Side-chain choices in a minibinder against a Streptomyces ATP-binding protein

This site on a Streptomyces ATP-binding protein mixes nonpolar side chains with glycines, histidines and an arginine, mostly on helices. A binder has to cover the nonpolar surface without crowding it, while leaving polar groups access to water or a suitable partner.

Target sequence: MSETGQSWRLAFQAHPAEAHRVRAWAGTRVPHPDAAQVANELFLSVLGSGSPTIEMTLSTAGPRTQVVAAGSMELSVLHSHGPGSLIVNALSSQSGLNTDGQGVWALLTEKDKT

Starting design, a helical minibinder of 76 residues: PTVEELFRRARRLEPSLRRIVYEFLKVFQLMEELLEEVKYGDVDFSEEEKEEEIRRLRASIKEWKDFLDKFIGENS

This is the structural model for those sequences.
Amino acid sequence: MSETGQSWRLAFQAHPAEAHRVRAWAGTRVPHPDAAQVANELFLSVLGSGSPTIEMTLSTAGPRTQVVAAGSMELSVLHSHGPGSLIVNALSSQSGLNTDGQGVWALLTEKDKT
Amino acid sequence: PTVEELFRRARRLEPSLRRIVYEFLKVFQLMEELLEEVKYGDVDFSEEEKEEEIRRLRASIKEWKDFLDKFIGENS
């Protein structure tokens, strides 16, 4: 029985000009309508850490899509609850910091049941 | 307020907090510069891509400005 999930990973330069590429990448990989905007906001949040590159990860498992933005610098709570967090919280069912403290994640669930 | 005013006001923050806020202000400044480049520069975007990028940058800039303005005011 094959696994129902897939995962994609890509590194981006840590600059706001890369955000449109992050959105395009997310939108072409997963069908969730909010994945691009969540990816955008997570990417921008990690930019505030001072990391030179940001690794974006998309994962699917059935109806769930996870978005991760990770850098090379330890993040503070401000990075996970700072600018853009209202958008992430509104669009995701859960979000938080990675266990290594270098990334932020958000979990998106299927929105339309009909 | 301008990004320069926000930097000036952030100087009153506790040092460890000020360092983090300065990193966010640098990103905010880069976003403002990018908006000008997309609006008036030679970017390789279709008209539809350009309009979308301007809309999203304006929204991000507003949210970041409002957050940083409030945060600095509450903590300085």
């Amino acid at each position: 029985m094959s696994e129902t999930g897939q995962s994609w990973r890509l590194a981006f330069q840590a600059h706001p000009a890369e955000a449109h590429r992050v959105r395009a990448w997310a939108g072409t990989r997963v069908p969730h309508p909010d994945a691009a905007q969540v990816a955008n906001e997570l990417f921008l949040s990690v930019l505030g850490s001072g990391s030179p590159t940001i690794e974006m990860t998309l994962s699917t498992a059935g109806p769930r899509t996870q978005v991760v933005a990770a850098g090379s610098m330890e993040l503070s709570v401000l990075h996970s609850h700072g600018p853009g967090s209202l958008i992430v919280n509104a669009l995701s069912s859960q979000s938080g910091l990675n266990t290594d403290g270098q990334g932020v994640w958000a979990l998106l669930t299927e929105k339309d049941k009909t | 307020p301008t990004v320069e005013e926000l930097f000036r006001r952030a100087r009153r923050l506790e040092p460890s907090l000020r360092r983090i806020v300065y990193e966010f202000l640098k990103v905010f400044q880069l976003m403002e510069e990018l908006l000008e480049e997309v609006k008036y520069g030679d970017v390789d975007f279709s008209e539809e891509e350009k309009e979308e990028e301007i809309r999203r940058l304006r929204a991000s800039i507003k949210e970041w400005k409002d957050f940083l303005d409030k945060f600095i005011g509450e903590n300085s």

All structures and binding effects described here are computed, not measured in a laboratory.

1. F45T replaces a binder loop phenylalanine that rests against the target's His20. The variant is a far poorer predicted binder than the start and cannot be placed reliably on the target. Threonine probably offers too little surface to cover the histidine ring.

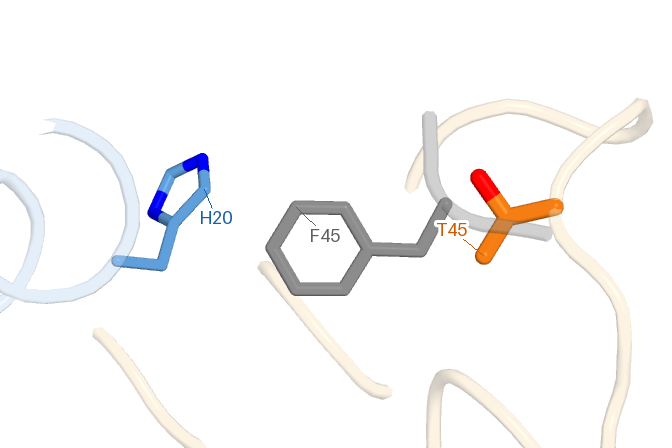
F45T laid onto the starting design's pose near target His20, with the old side chain gray, the new one orange and the target residue blue. Each close-up shows one of several predicted models, with close polar atoms joined by dashes; some don't hold up in repeat predictions, and the text doesn't count them.

2. L34W changes a leucine in the binder's second helix that touches target Pro16 and Ala17. Predicted affinity increases greatly, making this the best design so far. Trp34 lies against Ala17, and binder Leu30 gains contact with target His15. The broad indole may cover the surface around the small alanine more fully than leucine does.

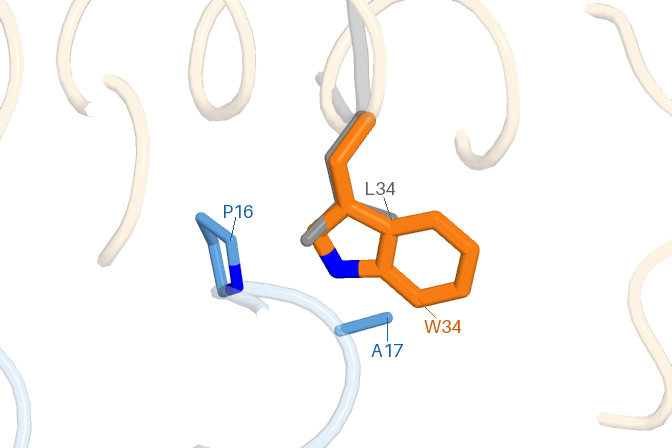
L34W beside target Pro16 and Ala17.

3. With Trp34 carried forward, F24T alters a second-helix ring that meets target Leu78, His79 and Pro83. The modelled interface deteriorates sharply. Threonine keeps Leu78 and forms hydrogen bonds to His79, but loses Pro83. The polar bonds apparently cannot repay the lost nonpolar packing.

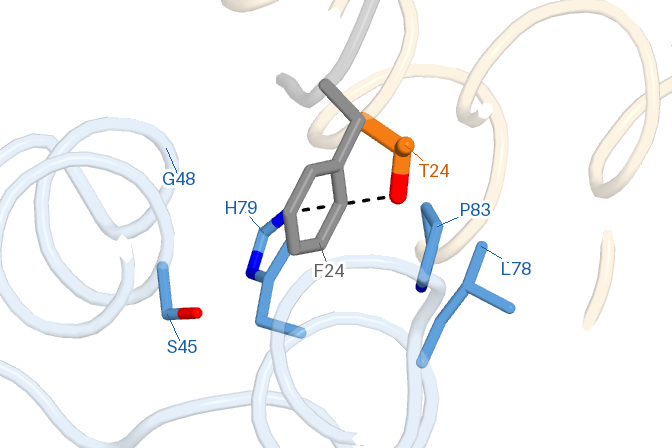
F24T with target Leu78, His79 and Pro83.

4. In the binder's third helix, F67N replaces a phenylalanine lying across target Leu78, Gly82 and Pro83. It comes out far behind in the prediction. Asparagine hydrogen-bonds to the Pro83 backbone and touches that proline and target Leu86, but leaves Leu78. An amide is costly to take out of water, which probably makes it ill suited to this patch.

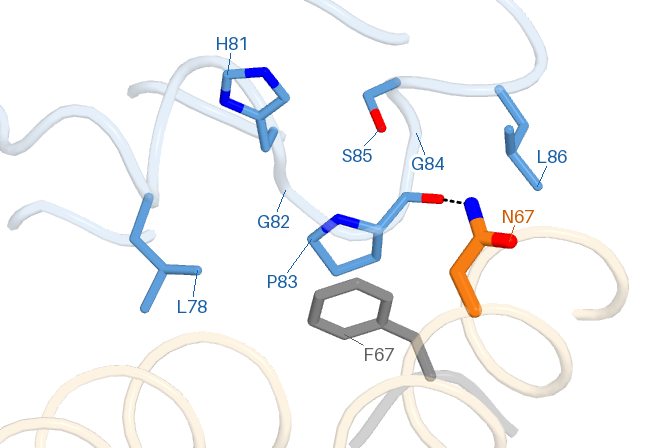
F67N among target Leu78, Gly82, Pro83 and Leu86.

5. F45I puts a branched hydrocarbon in place of the binder ring on target His20. The substitution is computed to be unfavorable. Isoleucine only grazes the histidine, suggesting that this position needs the reach or flat face of a ring as well as nonpolar character.

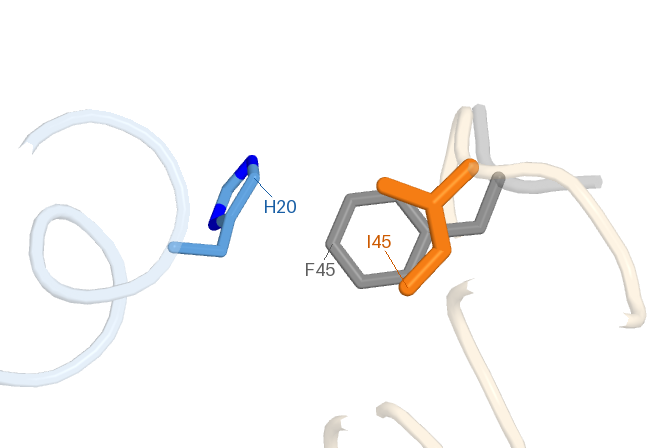
F45I next to target His20.

6. E23R reverses the charge of a second-helix residue that sits against target Gly48 and Ser49. Predicted affinity is essentially unchanged, and the substitution is not kept. Arginine still touches Gly48 and hydrogen-bonds to the Ser49 backbone. The sign of the charge seems to matter little here.

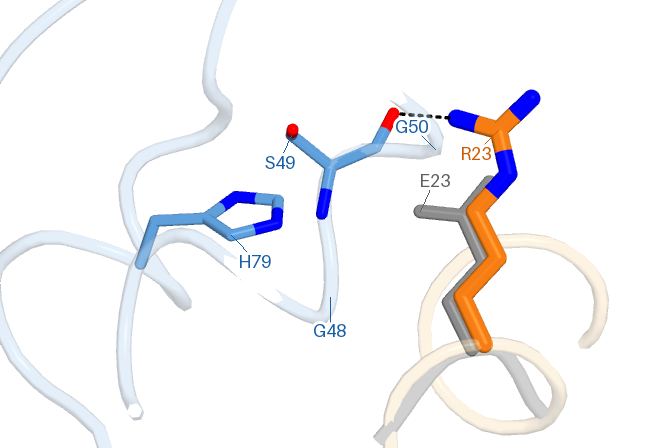
E23R near target Gly48 and Ser49.

7. F67I exchanges the binder ring on target Leu78, Gly82 and Pro83 for a smaller nonpolar group. The result is a poorer predicted binder. Isoleucine holds on to Gly82 and Pro83 but falls short of Leu78, so it probably fills the space less completely.

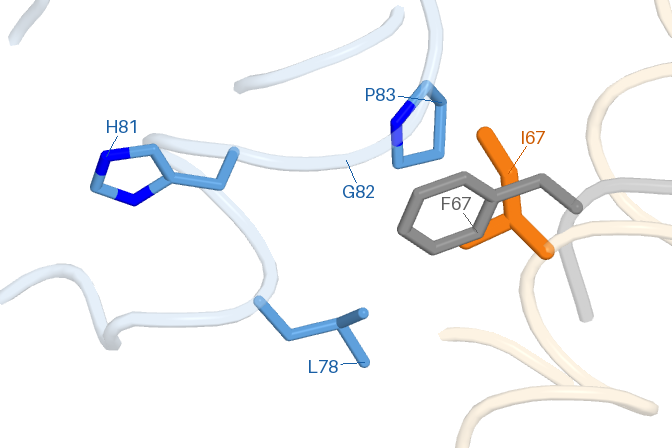
F67I facing target Leu78, Gly82 and Pro83.

8. W34E introduces an acid where the binder's tryptophan covers target Ala17. Predicted affinity decreases steeply, and no dependable bound arrangement emerges. A carboxylate would likely pay to shed its water here while supplying little of the indole's nonpolar surface.

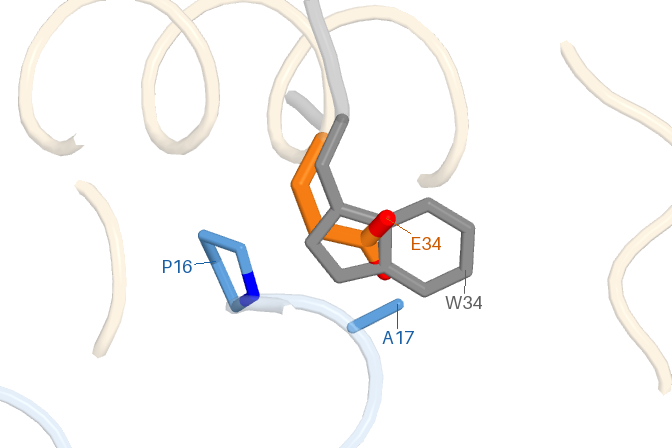
W34E by target Pro16 and Ala17.

9. V27Y enlarges a second-helix valine that contacts target Leu47. This step is computed to be strongly unfavorable. Tyrosine touches target Leu47 and Gly48 and hydrogen-bonds to the Leu47 backbone, but contacts elsewhere disappear, including that of binder Phe24 with target Pro83. The extra bulk may push neighboring side chains out of position.

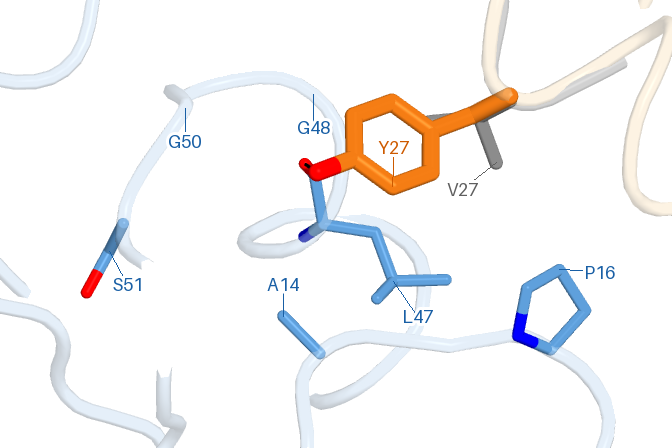
V27Y with target Pro16, Leu47 and Gly48.

10. F24D places a short, charged side chain where the binder's phenylalanine meets target Leu78, His79 and Pro83. The variant falls far behind in the prediction. Aspartate merely brushes Leu78, and binder Trp64 loses target Leu44. Lost packing and a charge in nonpolar surroundings probably both contribute.

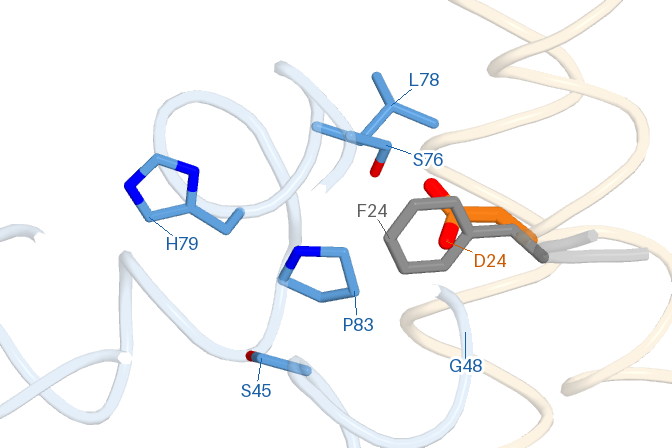
F24D near target Leu78, His79 and Pro83.

11. V27L modestly lengthens the binder side chain on target Leu47. The modelled interface deteriorates severely. Leucine retains that contact and binder Trp34 gains target Pro16, while binder Glu23 and Leu30 part from target Gly48 and His15, respectively. A tight space is plausible, although these shifts hardly explain so large an effect.

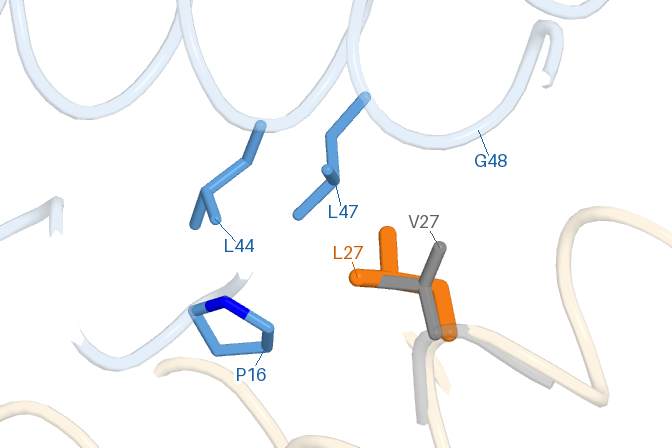
V27L among target Pro16, Leu44, Leu47 and Gly48.

12. F67A trims the binder side chain spanning target Leu78, Gly82 and Pro83 to a methyl group. This gives a much poorer predicted binder. Alanine reaches only Gly82 and Pro83. Isoleucine has the same partners at a smaller cost, which suggests that nonpolar volume matters.

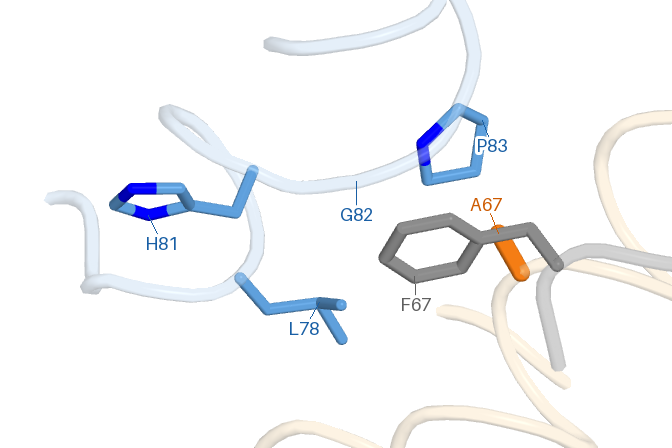
F67A opposite target Leu78, Gly82 and Pro83.

13. F24N swaps the binder ring on target Leu78, His79 and Pro83 for a neutral amide. Predicted affinity decreases markedly. Asparagine touches Leu78 and hydrogen-bonds to His79, but misses Pro83. Short polar side chains thus appear unsuitable here whether or not they are charged.

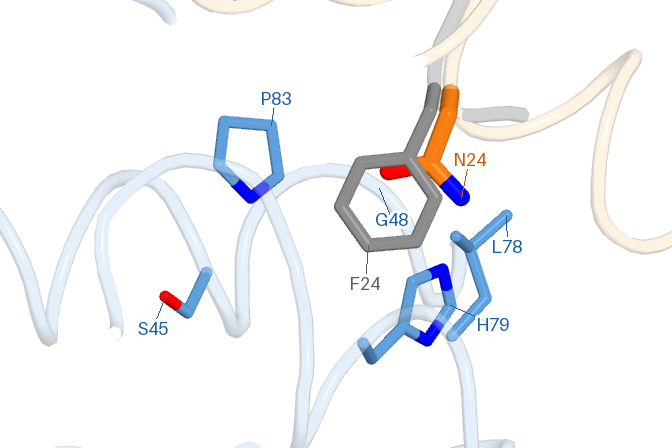
F24N alongside target Leu78, His79 and Pro83.

14. V27W sets an indole where the binder's valine meets target Leu47. The substitution is computed to be highly unfavorable. Tryptophan contacts target Leu47 and Gly48 and hydrogen-bonds to the backbone of target Leu44. As with tyrosine, binder Phe24 loses target Pro83, again suggesting crowding.

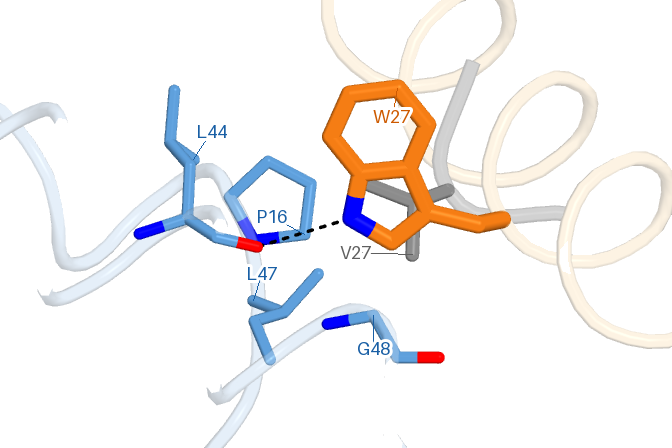
V27W beside target Leu44, Leu47 and Gly48.

15. F24M brings a flexible thioether to the binder position touching target Leu78, His79 and Pro83. It comes out about level in the prediction, and Phe24 stays. Methionine gives up Leu78 but keeps His79 and Pro83. A long nonpolar side chain that reaches the proline seems sufficient, even without a ring.

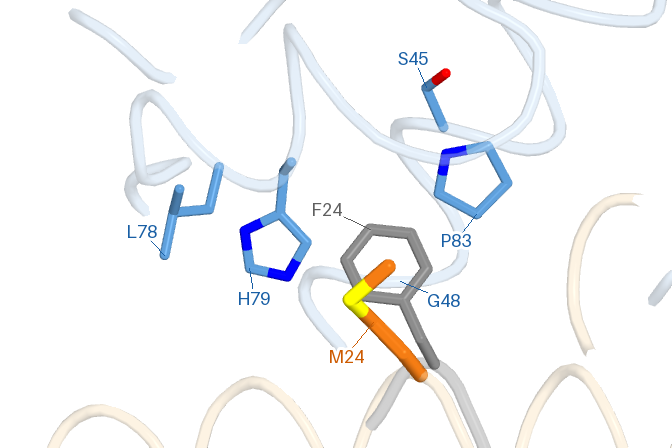
M24 from the substitution F24M, with target Leu78, His79 and Pro83.

16. E53F removes a third-helix glutamate that forms a salt bridge with target Arg23. The variant is a far poorer predicted binder, and its position on the target is uncertain. The charge pair is probably important, perhaps especially because the binder's own Arg56 lies close to that target arginine.

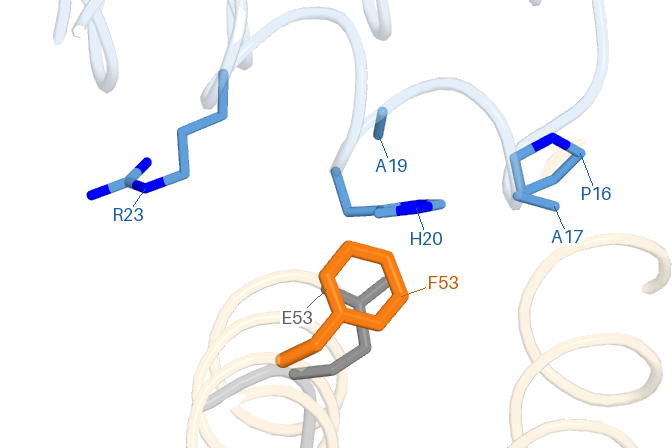
E53F near target His20 and Arg23.

17. E23G strips away the binder side chain lying against target Gly48 and Ser49. The modelled interface improves, and Gly23 joins Trp34 in the best design so far. Glycine makes only faint contact with Gly48, while binder Ile20 gains target His79. Since glutamate and arginine fare alike, the benefit may come from removing bulk and letting the helix settle closer.

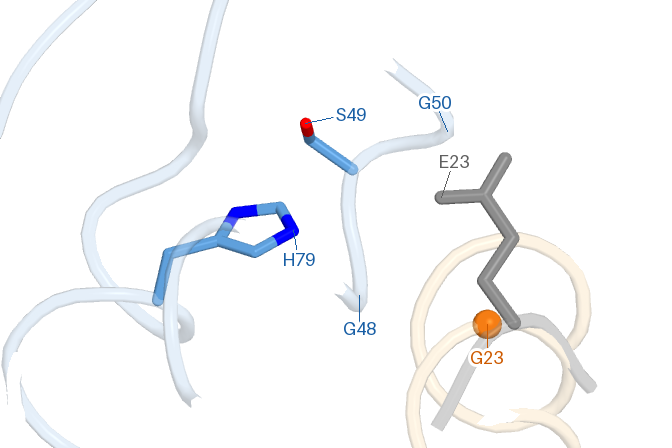
E23G with target Gly48, Ser49 and His79.

18. E63L replaces a third-helix glutamate that just skims target Gly84. The variant comes out ahead in the prediction, and the substitution is kept. Leucine nestles against target Pro83 and Ile87, and binder Phe24 gains target Gly82. A hydrocarbon probably matches this nonpolar patch better than a carboxylate.

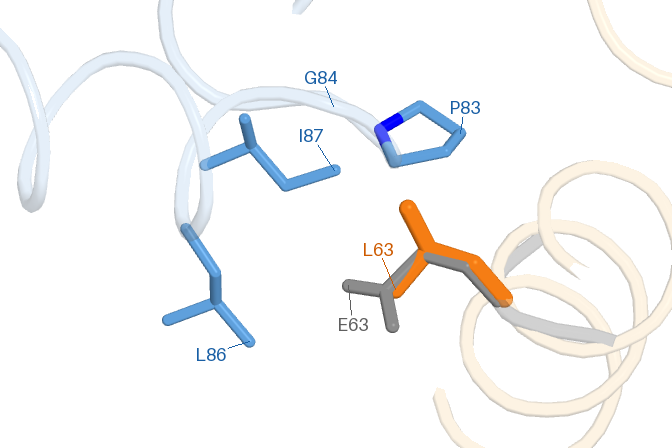
E63L facing target Pro83, Gly84 and Ile87.

The best design overall is L34W+E23G+E63L, a far better predicted binder than the start, with a confidently modelled interface.

Final sequence: PTVEELFRRARRLEPSLRRIVYGFLKVFQLMEEWLEEVKYGDVDFSEEEKEEEIRRLRASIKLWKDFLDKFIGENS

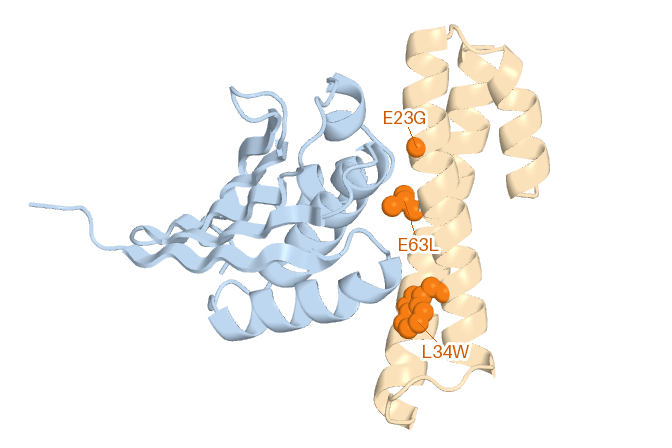
The final complex, with the target pale blue, the binder pale orange and the side chains that differ from the start as orange spheres.

The predictions favor generous nonpolar coverage of the target from Leu78 to Ile87, using phenylalanine or methionine at binder position 24, leucine at 63 and phenylalanine at 67. Elsewhere they favor binder Trp34 over target Ala17, binder Phe45 on target His20, and binder Glu53 paired with target Arg23. The binder's Ile20, Leu30, Met31, Arg56, Trp64 and Phe71 also line the modelled interface, but their preferences are untested.

Opposite target Leu47 and Gly48, the predictions prefer small binder residues: valine at 27 and glycine at 23. They argue against enlarging position 27, giving up the salt bridge, or trading the large nonpolar side chains for smaller polar ones, even when that adds a hydrogen bond.